Side-chain changes in a minibinder against dCMP deaminase

The starting design is an 85-residue minibinder with three helices, modelled with its second and third helices and the loop before the second lying against dCMP deaminase. Nothing here is measured in a lab: the structures are computed, and each effect is a model's judgement of the interface.

Target sequence: MPSSKTRLTIPEYAMALAHVASLRSEDPFRKVGAVAIDFDNRVIGTAYNGLAPGYDAAPEFWIDRDDRRKYMLHAEVNLCSLFTRGNVKLVACTTQPCTSCMQMLCAYGIKEVYYRDEYPESEAAAIAHRYGIQLVQLTDYPQIVSPFEN

Starting binder sequence: QPKRKKTKKQKKVAKDLKKRAKEVEDKSKRLGGDTKEDYDDLNKKIDKATTDQQLADVQGELQEIQRLLNKIEEKQLRRKGLLPN

A model of the two together, with the target as the first chain:
């Protein structure tokens, strides 16, 4: 019988933080969070998809698909503002990086990328394979149950 | 690697979430939204969900969308003079 796991691995810890970060997203259709971990296993920072800092949108913005696709910044894009090339051990993202985000992560020299939810239109797997990047789906981590659920 | 499957309880939750997603999509359309692809993506997310947390995430997102649509509807009614400012 497998025993209960009480201590998270670093990728599991990063993914749990990414999930919590995603809850800050104002996008009602797709909440994405991301976390970067350094080589000392410290959290560099967290990010989520959203509008640039200081911008609020009227409610109608959120049912305008073209505007959302144009102006919403991806969690990975917001995350990269917090680190320097070569200082990131791993990134955890609640959704598989899109093609352009995966290219950006490659440019920063990141060799370990963890995700929870698939993004089938993404070429992230092909890019990871070509550049020898470990792209891993995490589905076995402790569930975070909201105490505020009605 | 084998894909995780939904439990029977999770399948019931997923069915209810899809019903709510359809109702919310219909309201969005009545309010002038163009969100068909967003709701198609949400339905795919429900289909692929294999954990309680993934399903709870969708439930919270649908509640947030409903609150947003209520705000839009209220603004439209006020502009038409059917609610006080």
């Amino acid at each position: 019988m497998p025993s209960s796991k009480t201590r998270l691995t670093i990728p599991e810890y990063a993914m749990a933080l990414a999930h919590v970060a995603s809850l800050r997203s104002e996008d009602p259709f797709r909440k994405v969070g991301a976390v970067a971990i350094d080589f000392d296993n410290r959290v560099i920072g967290t990010a989520y998809n959203g509008l640039a800092p200081g911008y609020d949108a009227a409610p109608e913005f959120w049912i305008d698909r073209d505007d959302r696709r144009k102006y919403m910044l991806h969690a990975e894009v917001n995350l990269c503002s917090l680190f320097t090339r070569g200082n990131v051990k791993l990134v955890a993202c609640t959704t598989q990086p899109c093609t352009s985000c995966m290219q950006m992560l490659c440019a920063y020299g990141i060799k370990e990328v963890y995700y929870r939810d698939e993004y089938p239109e993404s070429e992230a797997a092909a890019i990871a394979h070509r550049y020898g990047i470990q792209l891993v789906q995490l589905t076995d981590y402790p569930q975070i149950v909201s105490p505020f659920e009605n | 690697q084998p894909k995780r499957k939904k439990t029977k309880k999770q399948k019931k939750v997923a069915k209810d979430l899809k019903k709510r997603a359809k109702e919310v999509e219909d309201k969005s359309k009545r309010l002038g939204g163009d969100t068909k692809e967003d709701y198609d993506d949400l339905n795919k997310k429900i289909d692929k969900a294999t954990t309680d947390q993934q399903l709870a995430d969708v439930q919270g997102e649908l509640q947030e969308i409903q609150r947003l649509l209520n705000k839009i509807e209220e603004k439209q009614l006020r502009r038409k003079g059917l609610l006080p400012n």

The binder's third helix lays Ile65 against target Pro28 and Phe29, and Leu68 and Ile72 against a helical stretch bearing target Pro59, Trp62 and Ile63. On the second helix, binder Glu37 and Asp38 form salt bridges with target arginines. Each mutant is made from, and compared with, the best design so far, called the reference.

The first mutant, p.Ile72Gly, ranks far lower than the starting design. Binder Ile72 rests against target Pro59, Glu60 and Ile63, and with glycine there the model cannot place the binder reliably. Glycine removes the nonpolar side chain and tends to loosen helices, and either effect could be responsible.

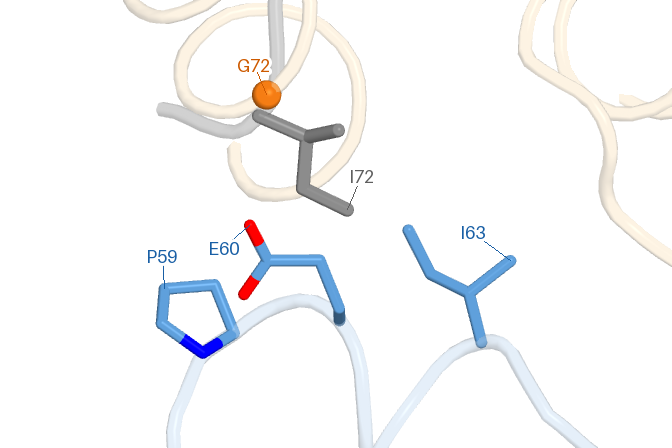
The p.Ile72Gly site, with the old side chain in gray, the new residue in orange, and target Pro59, Glu60 and Ile63 in blue. The close-ups each come from a single predicted structure, whose polar contacts are dashed; the discussion ignores those that don't recur across predictions.

Combining p.Asp38Ile, p.Gln54Glu and p.Leu68Lys is predicted to impair binding severely. In the reference, binder Asp38 pairs with target Arg68, Gln54 hydrogen-bonds to target Asp117, and Leu68 lies on target Pro59 and Trp62. The mutant has no dependable pose. Removing a salt bridge, setting acid beside acid and putting a charge on a nonpolar patch are all plausible causes, which this mutant cannot separate.

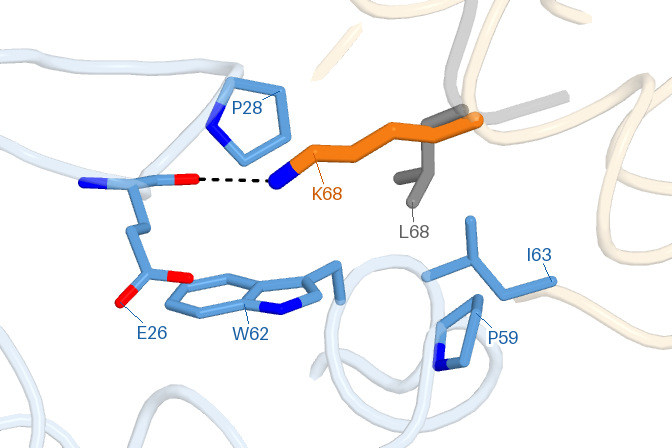
The p.Leu68Lys site with target Glu26, Pro28, Pro59, Trp62 and Ile63.

With p.Tyr39Phe, the modelled interaction gets stronger, and this mutant becomes the reference. Either ring on the second helix touches target Phe29, so the site may simply prefer a ring without a polar hydroxyl. Elsewhere, binder Asp34 gains contact with target Arg65, while binder Gln53 and Gln54 lose their hydrogen bonds to target His19 and Asp117. The contacts alone do not clearly explain the gain.

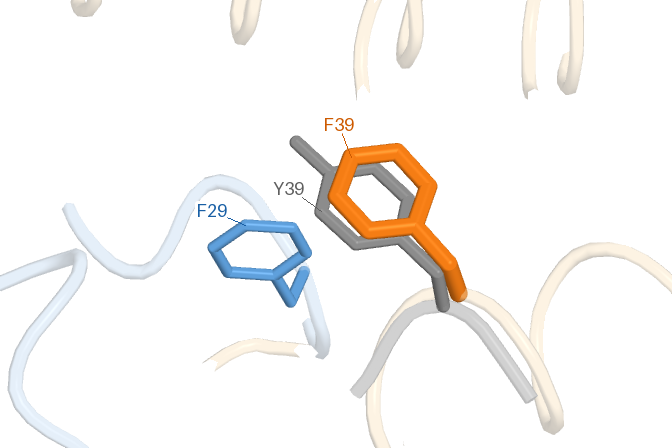
The p.Tyr39Phe site beside target Phe29.

The mutation p.Ile65Glu leaves the design far less likely to bind, by the model. Binder Ile65 covers target Pro28 and Phe29, whereas the glutamate version has no trustworthy placement. A carboxylate there would probably have to shed water without finding a compensating partner on those nonpolar rings.

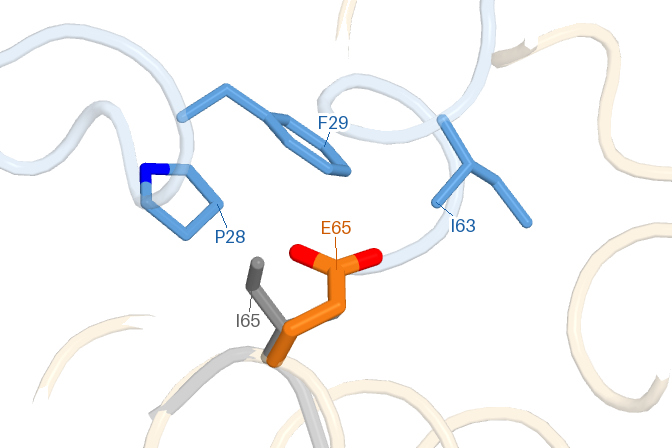
The p.Ile65Glu mutant laid onto the reference pose, with target Pro28, Phe29 and Ile63.

A mutant carrying p.Ile72Phe is expected to be a much weaker binder. The ring still meets target Glu60 and Ile63 but loses Pro59, and nearby binder Leu69 and Lys75 lose their packing against target Ile63 and Glu60. Binder Gln53 regains target His19, without rescuing the design. Since glycine also fares badly, position 72 seems to need a particular size and shape as well as nonpolar character.

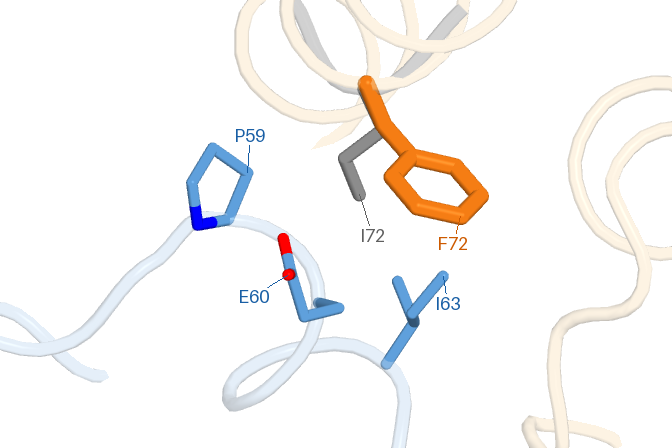
The p.Ile72Phe site with target Pro59, Glu60 and Ile63.

In the loop before the second helix, p.Asp34Lys is predicted to improve binding and is carried forward. The lysine keeps the backbone hydrogen bond to target Ile63, exchanges packing on target Arg65 for a backbone hydrogen bond, and forms a salt bridge with target Asp64. Binder Asp38 and Asp41 also pair with target Arg65, though Asp41 gives up target Arg30. Replacing a negative charge with a positive one near target Asp64 probably helps seat the whole loop.

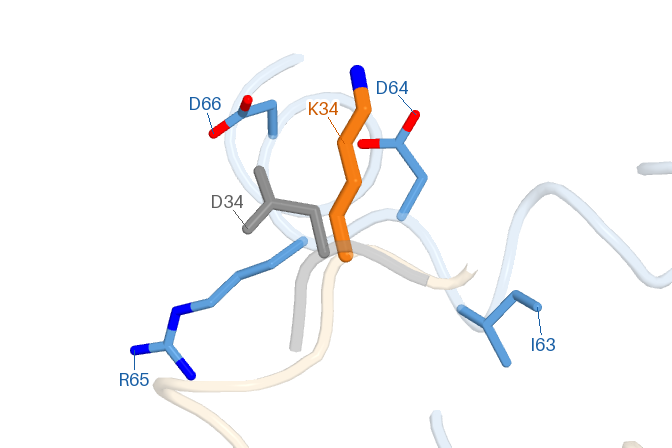
The p.Asp34Lys site with target Ile63, Asp64, Arg65 and Asp66.

Together, p.Ser28Asp, p.Glu64Gln and p.Leu68Ile leave the ranking about level, so the reference stays. Position 28, on the binder's first helix, only grazes target Ile63 in either form. Binder Gln64 replaces a salt bridge to target Lys31 with hydrogen bonds to that lysine and the target Glu26 backbone. Binder Ile68 keeps target Pro59 and Trp62 and adds Pro28. These conservative exchanges appear tolerated, although opposing effects could be cancelling.

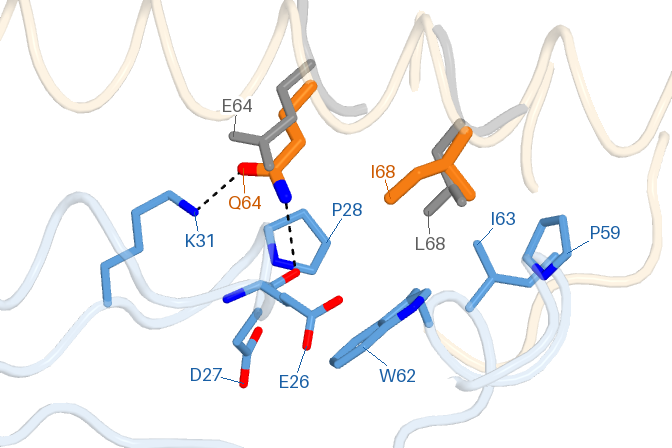
The p.Glu64Gln and p.Leu68Ile sites with target residues including Glu26, Pro28, Lys31, Pro59 and Trp62.

The mutant with p.Lys34Ser, p.Glu64Leu and p.Ile72Met ranks far lower. Binder Ser34 retains the backbone hydrogen bonds but loses target Asp64, and binder Leu64 still touches target Pro28 but cannot pair with Lys31. Binder Met72 keeps the same neighbours as isoleucine. The lost salt bridges offer a reasonable explanation, though a poorer fit by methionine may contribute.

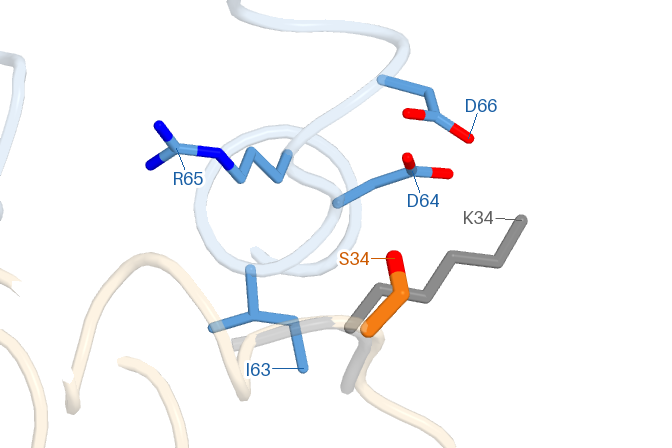
The p.Lys34Ser site with target Ile63, Asp64, Arg65 and Asp66.

When p.Gly33Val, p.Thr35Tyr and p.Glu37Asp come together, the modelled interaction gets much weaker. Binder Val33 now presses on target Ile63, Tyr35 adds a hydrogen bond to the target Trp62 backbone, and Asp37 still touches target Arg65. However, binder Lys34 loses its backbone bond to target Ile63 and its hold on target Asp64. Bulkier residues may distort the loop, so that new contacts come at a neighbour's expense.

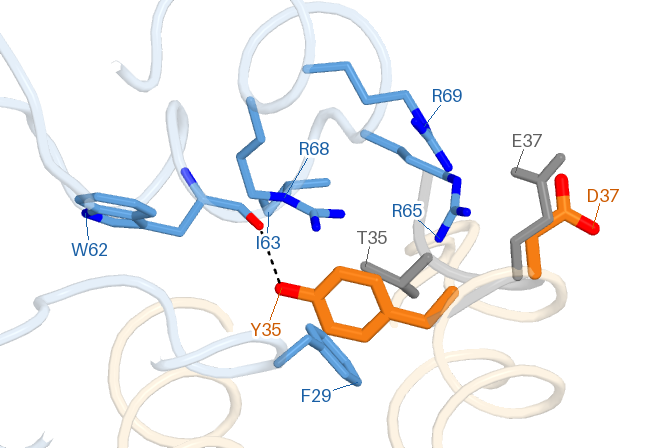
The p.Thr35Tyr and p.Glu37Asp sites with target Phe29, Trp62, Ile63, Arg65, Arg68 and Arg69.

On the third helix, p.Leu69Met is predicted to impair binding greatly. Binder Leu69 sits against target Ile63, and with methionine the model settles on no convincing complex. A flexible, unbranched chain may fill that space less well, but the contacts do not explain so large an effect from so mild a change.

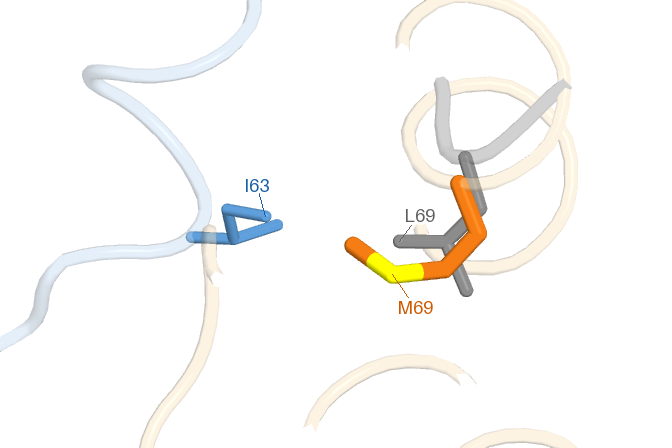
The p.Leu69Met mutant laid onto the reference pose, beside target Ile63.

The combination of p.Gln53His, p.Glu61Phe and p.Leu68Phe, all on the third helix, ranks lower. Binder position 53 goes from brushing target Gln143 to having no stable partner. Binder Phe61 reaches target Lys31, where glutamate only skims Pro28, and binder Phe68 adds target Pro28 to Pro59 and Trp62. The added contacts do not account for the decline, though the larger rings may fit awkwardly.

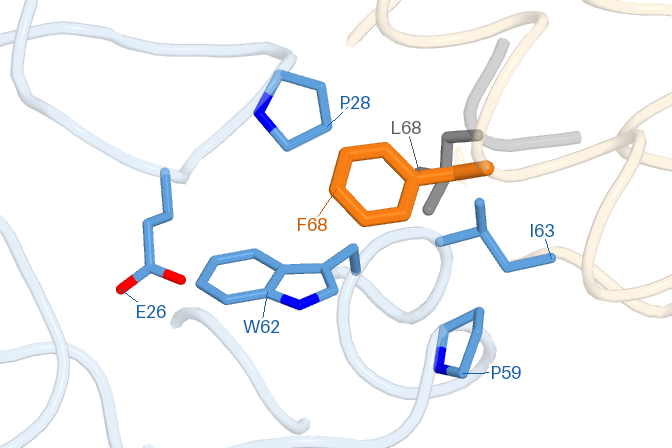
The p.Leu68Phe site with target Glu26, Pro28, Pro59, Trp62 and Ile63.

With p.Lys34Tyr, p.Asp38Ile and p.Ile72Lys, the model finds the design far less likely to bind. No reliable pose emerges, so only the old contacts offer clues. The mutations remove the charges that pair with target Asp64, Arg65 and Arg68, and introduce one where isoleucine meets target Pro59 and Ile63. Any of these could matter.

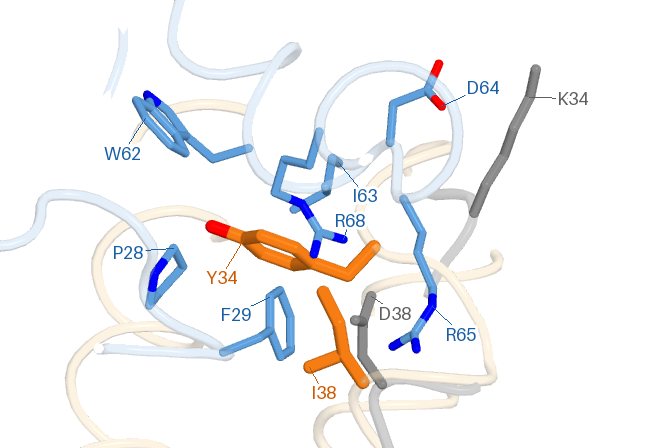
The p.Lys34Tyr and p.Asp38Ile sites laid onto the reference pose, with target residues including Phe29, Asp64, Arg65 and Arg68.

On its own, p.Asp38Gln is expected to give a weaker binder. Binder Asp38 touches target Phe29 and forms salt bridges with target Arg65 and Arg68. Glutamine keeps Phe29 but offers the arginines only a hydrogen bond to Arg68. Binder Lys34 also loses target Asp64 and its backbone bond to Arg65, suggesting that the charge at position 38 helps hold the adjoining loop.

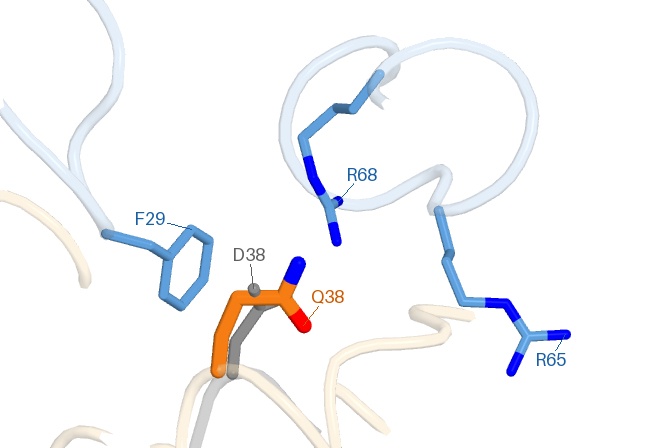
The p.Asp38Gln site with target Phe29, Arg65 and Arg68.

At the same position, p.Asp38Glu ranks lower than the reference. Glutamate keeps the salt bridge to target Arg68, but neither it nor binder Asp41 now pairs with target Arg65. A new bridge from binder Lys34 to target Asp66 does not make up the difference. Charge alone seems insufficient, with the shorter aspartate better placed to engage both arginines.

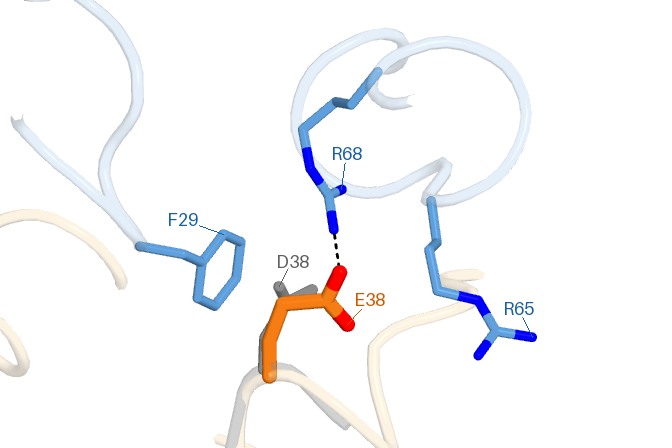
The p.Asp38Glu site with target Phe29, Arg65 and Arg68.

The mutation p.Asp38Ala makes the modelled interaction much weaker. Alanine retains only the contact with target Phe29, and binder Lys34 loses the same contacts as in the glutamine mutant. Glutamine and glutamate both preserve a polar link to target Arg68, which may be why they cost less than alanine.

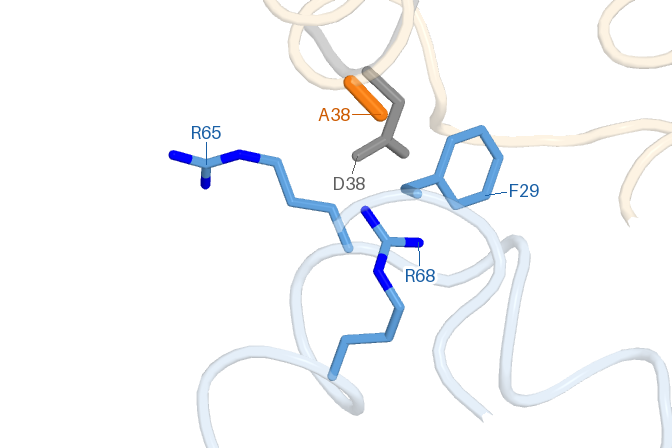
The p.Asp38Ala site with target Phe29, Arg65 and Arg68.

Introducing p.Lys44Trp, p.Glu61Asn and p.Lys71Ile is predicted to improve binding, and all three pass into the reference. Neither lysine has a lasting target contact. In their place, binder Trp44 on the second helix lies against target Glu118, Tyr119 and Pro120, and Ile71 on the third meets target Pro59. Binder Asn61 hydrogen-bonds to the backbone of target Pro28 and Phe29, a loop the glutamate hardly reaches. Binder Asp41, Leu42 and Lys48 also pick up target Arg30, Phe29 and Glu118, respectively. The broader interface probably explains the gain, but no single mutation can be credited.

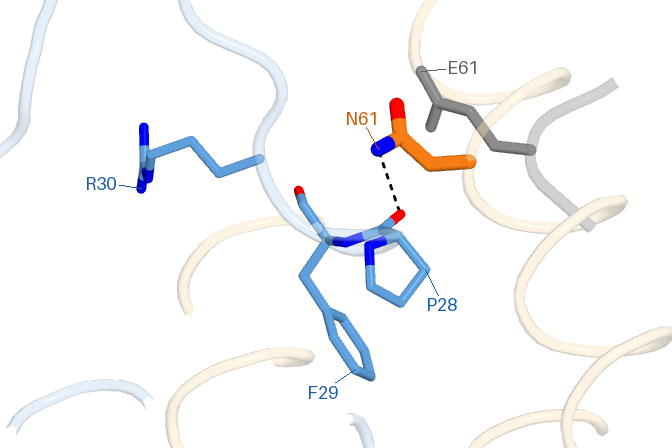
The p.Glu61Asn site with target Pro28, Phe29 and Arg30.

On the first helix, p.Leu31Val leaves predicted binding essentially unchanged and is not kept. Both side chains make only glancing contact with target Ile63, so there is probably little to gain or lose in this exchange.

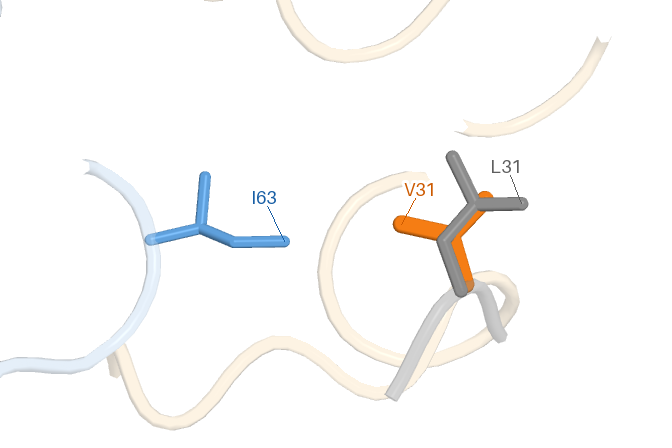
The p.Leu31Val site beside target Ile63.

The best design overall carries p.Asp34Lys, p.Tyr39Phe, p.Lys44Trp, p.Glu61Asn and p.Lys71Ile. It ranks far higher than the start, and its interface is predicted with confidence.

Final binder sequence: QPKRKKTKKQKKVAKDLKKRAKEVEDKSKRLGGKTKEDFDDLNWKIDKATTDQQLADVQGNLQEIQRLLNIIEEKQLRRKGLLPN

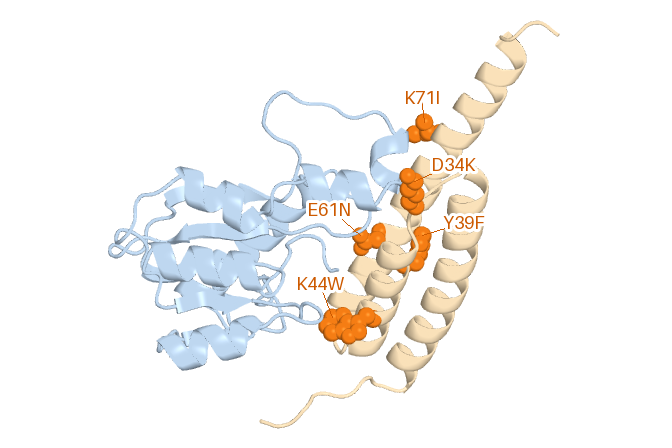
The whole final complex, with the target in pale blue, the binder in pale orange and the side chains that differ from the start as orange spheres.

Against this target, the predictions favor closely fitted nonpolar side chains over target Pro28, Phe29, Pro59, Trp62 and Ile63. Binder Ile65, Leu69 and Ile72 have the clearest support, along with phenylalanine over tyrosine at position 39. Leucine suits position 68, where isoleucine also appears tolerated. Beside this patch, the predictions favor matched charges: a short acid, binder Asp38, for target Arg65 and Arg68, and binder Lys34 near target Asp64, in a loop that keeps its backbone hydrogen bonds. Binder Trp44, Asn61 and Ile71 are favored as a set, adding an aromatic ring against the target loop around Tyr119, an amide for the target backbone and more nonpolar cover for target Pro59.

The predictions argue against a charge on the nonpolar patch, glycine or phenylalanine at binder position 72, methionine at 69, and lengthening or neutralizing Asp38. With less certainty, because the mutations come in combination, they also disfavor bulky residues at binder loop positions 33 and 35.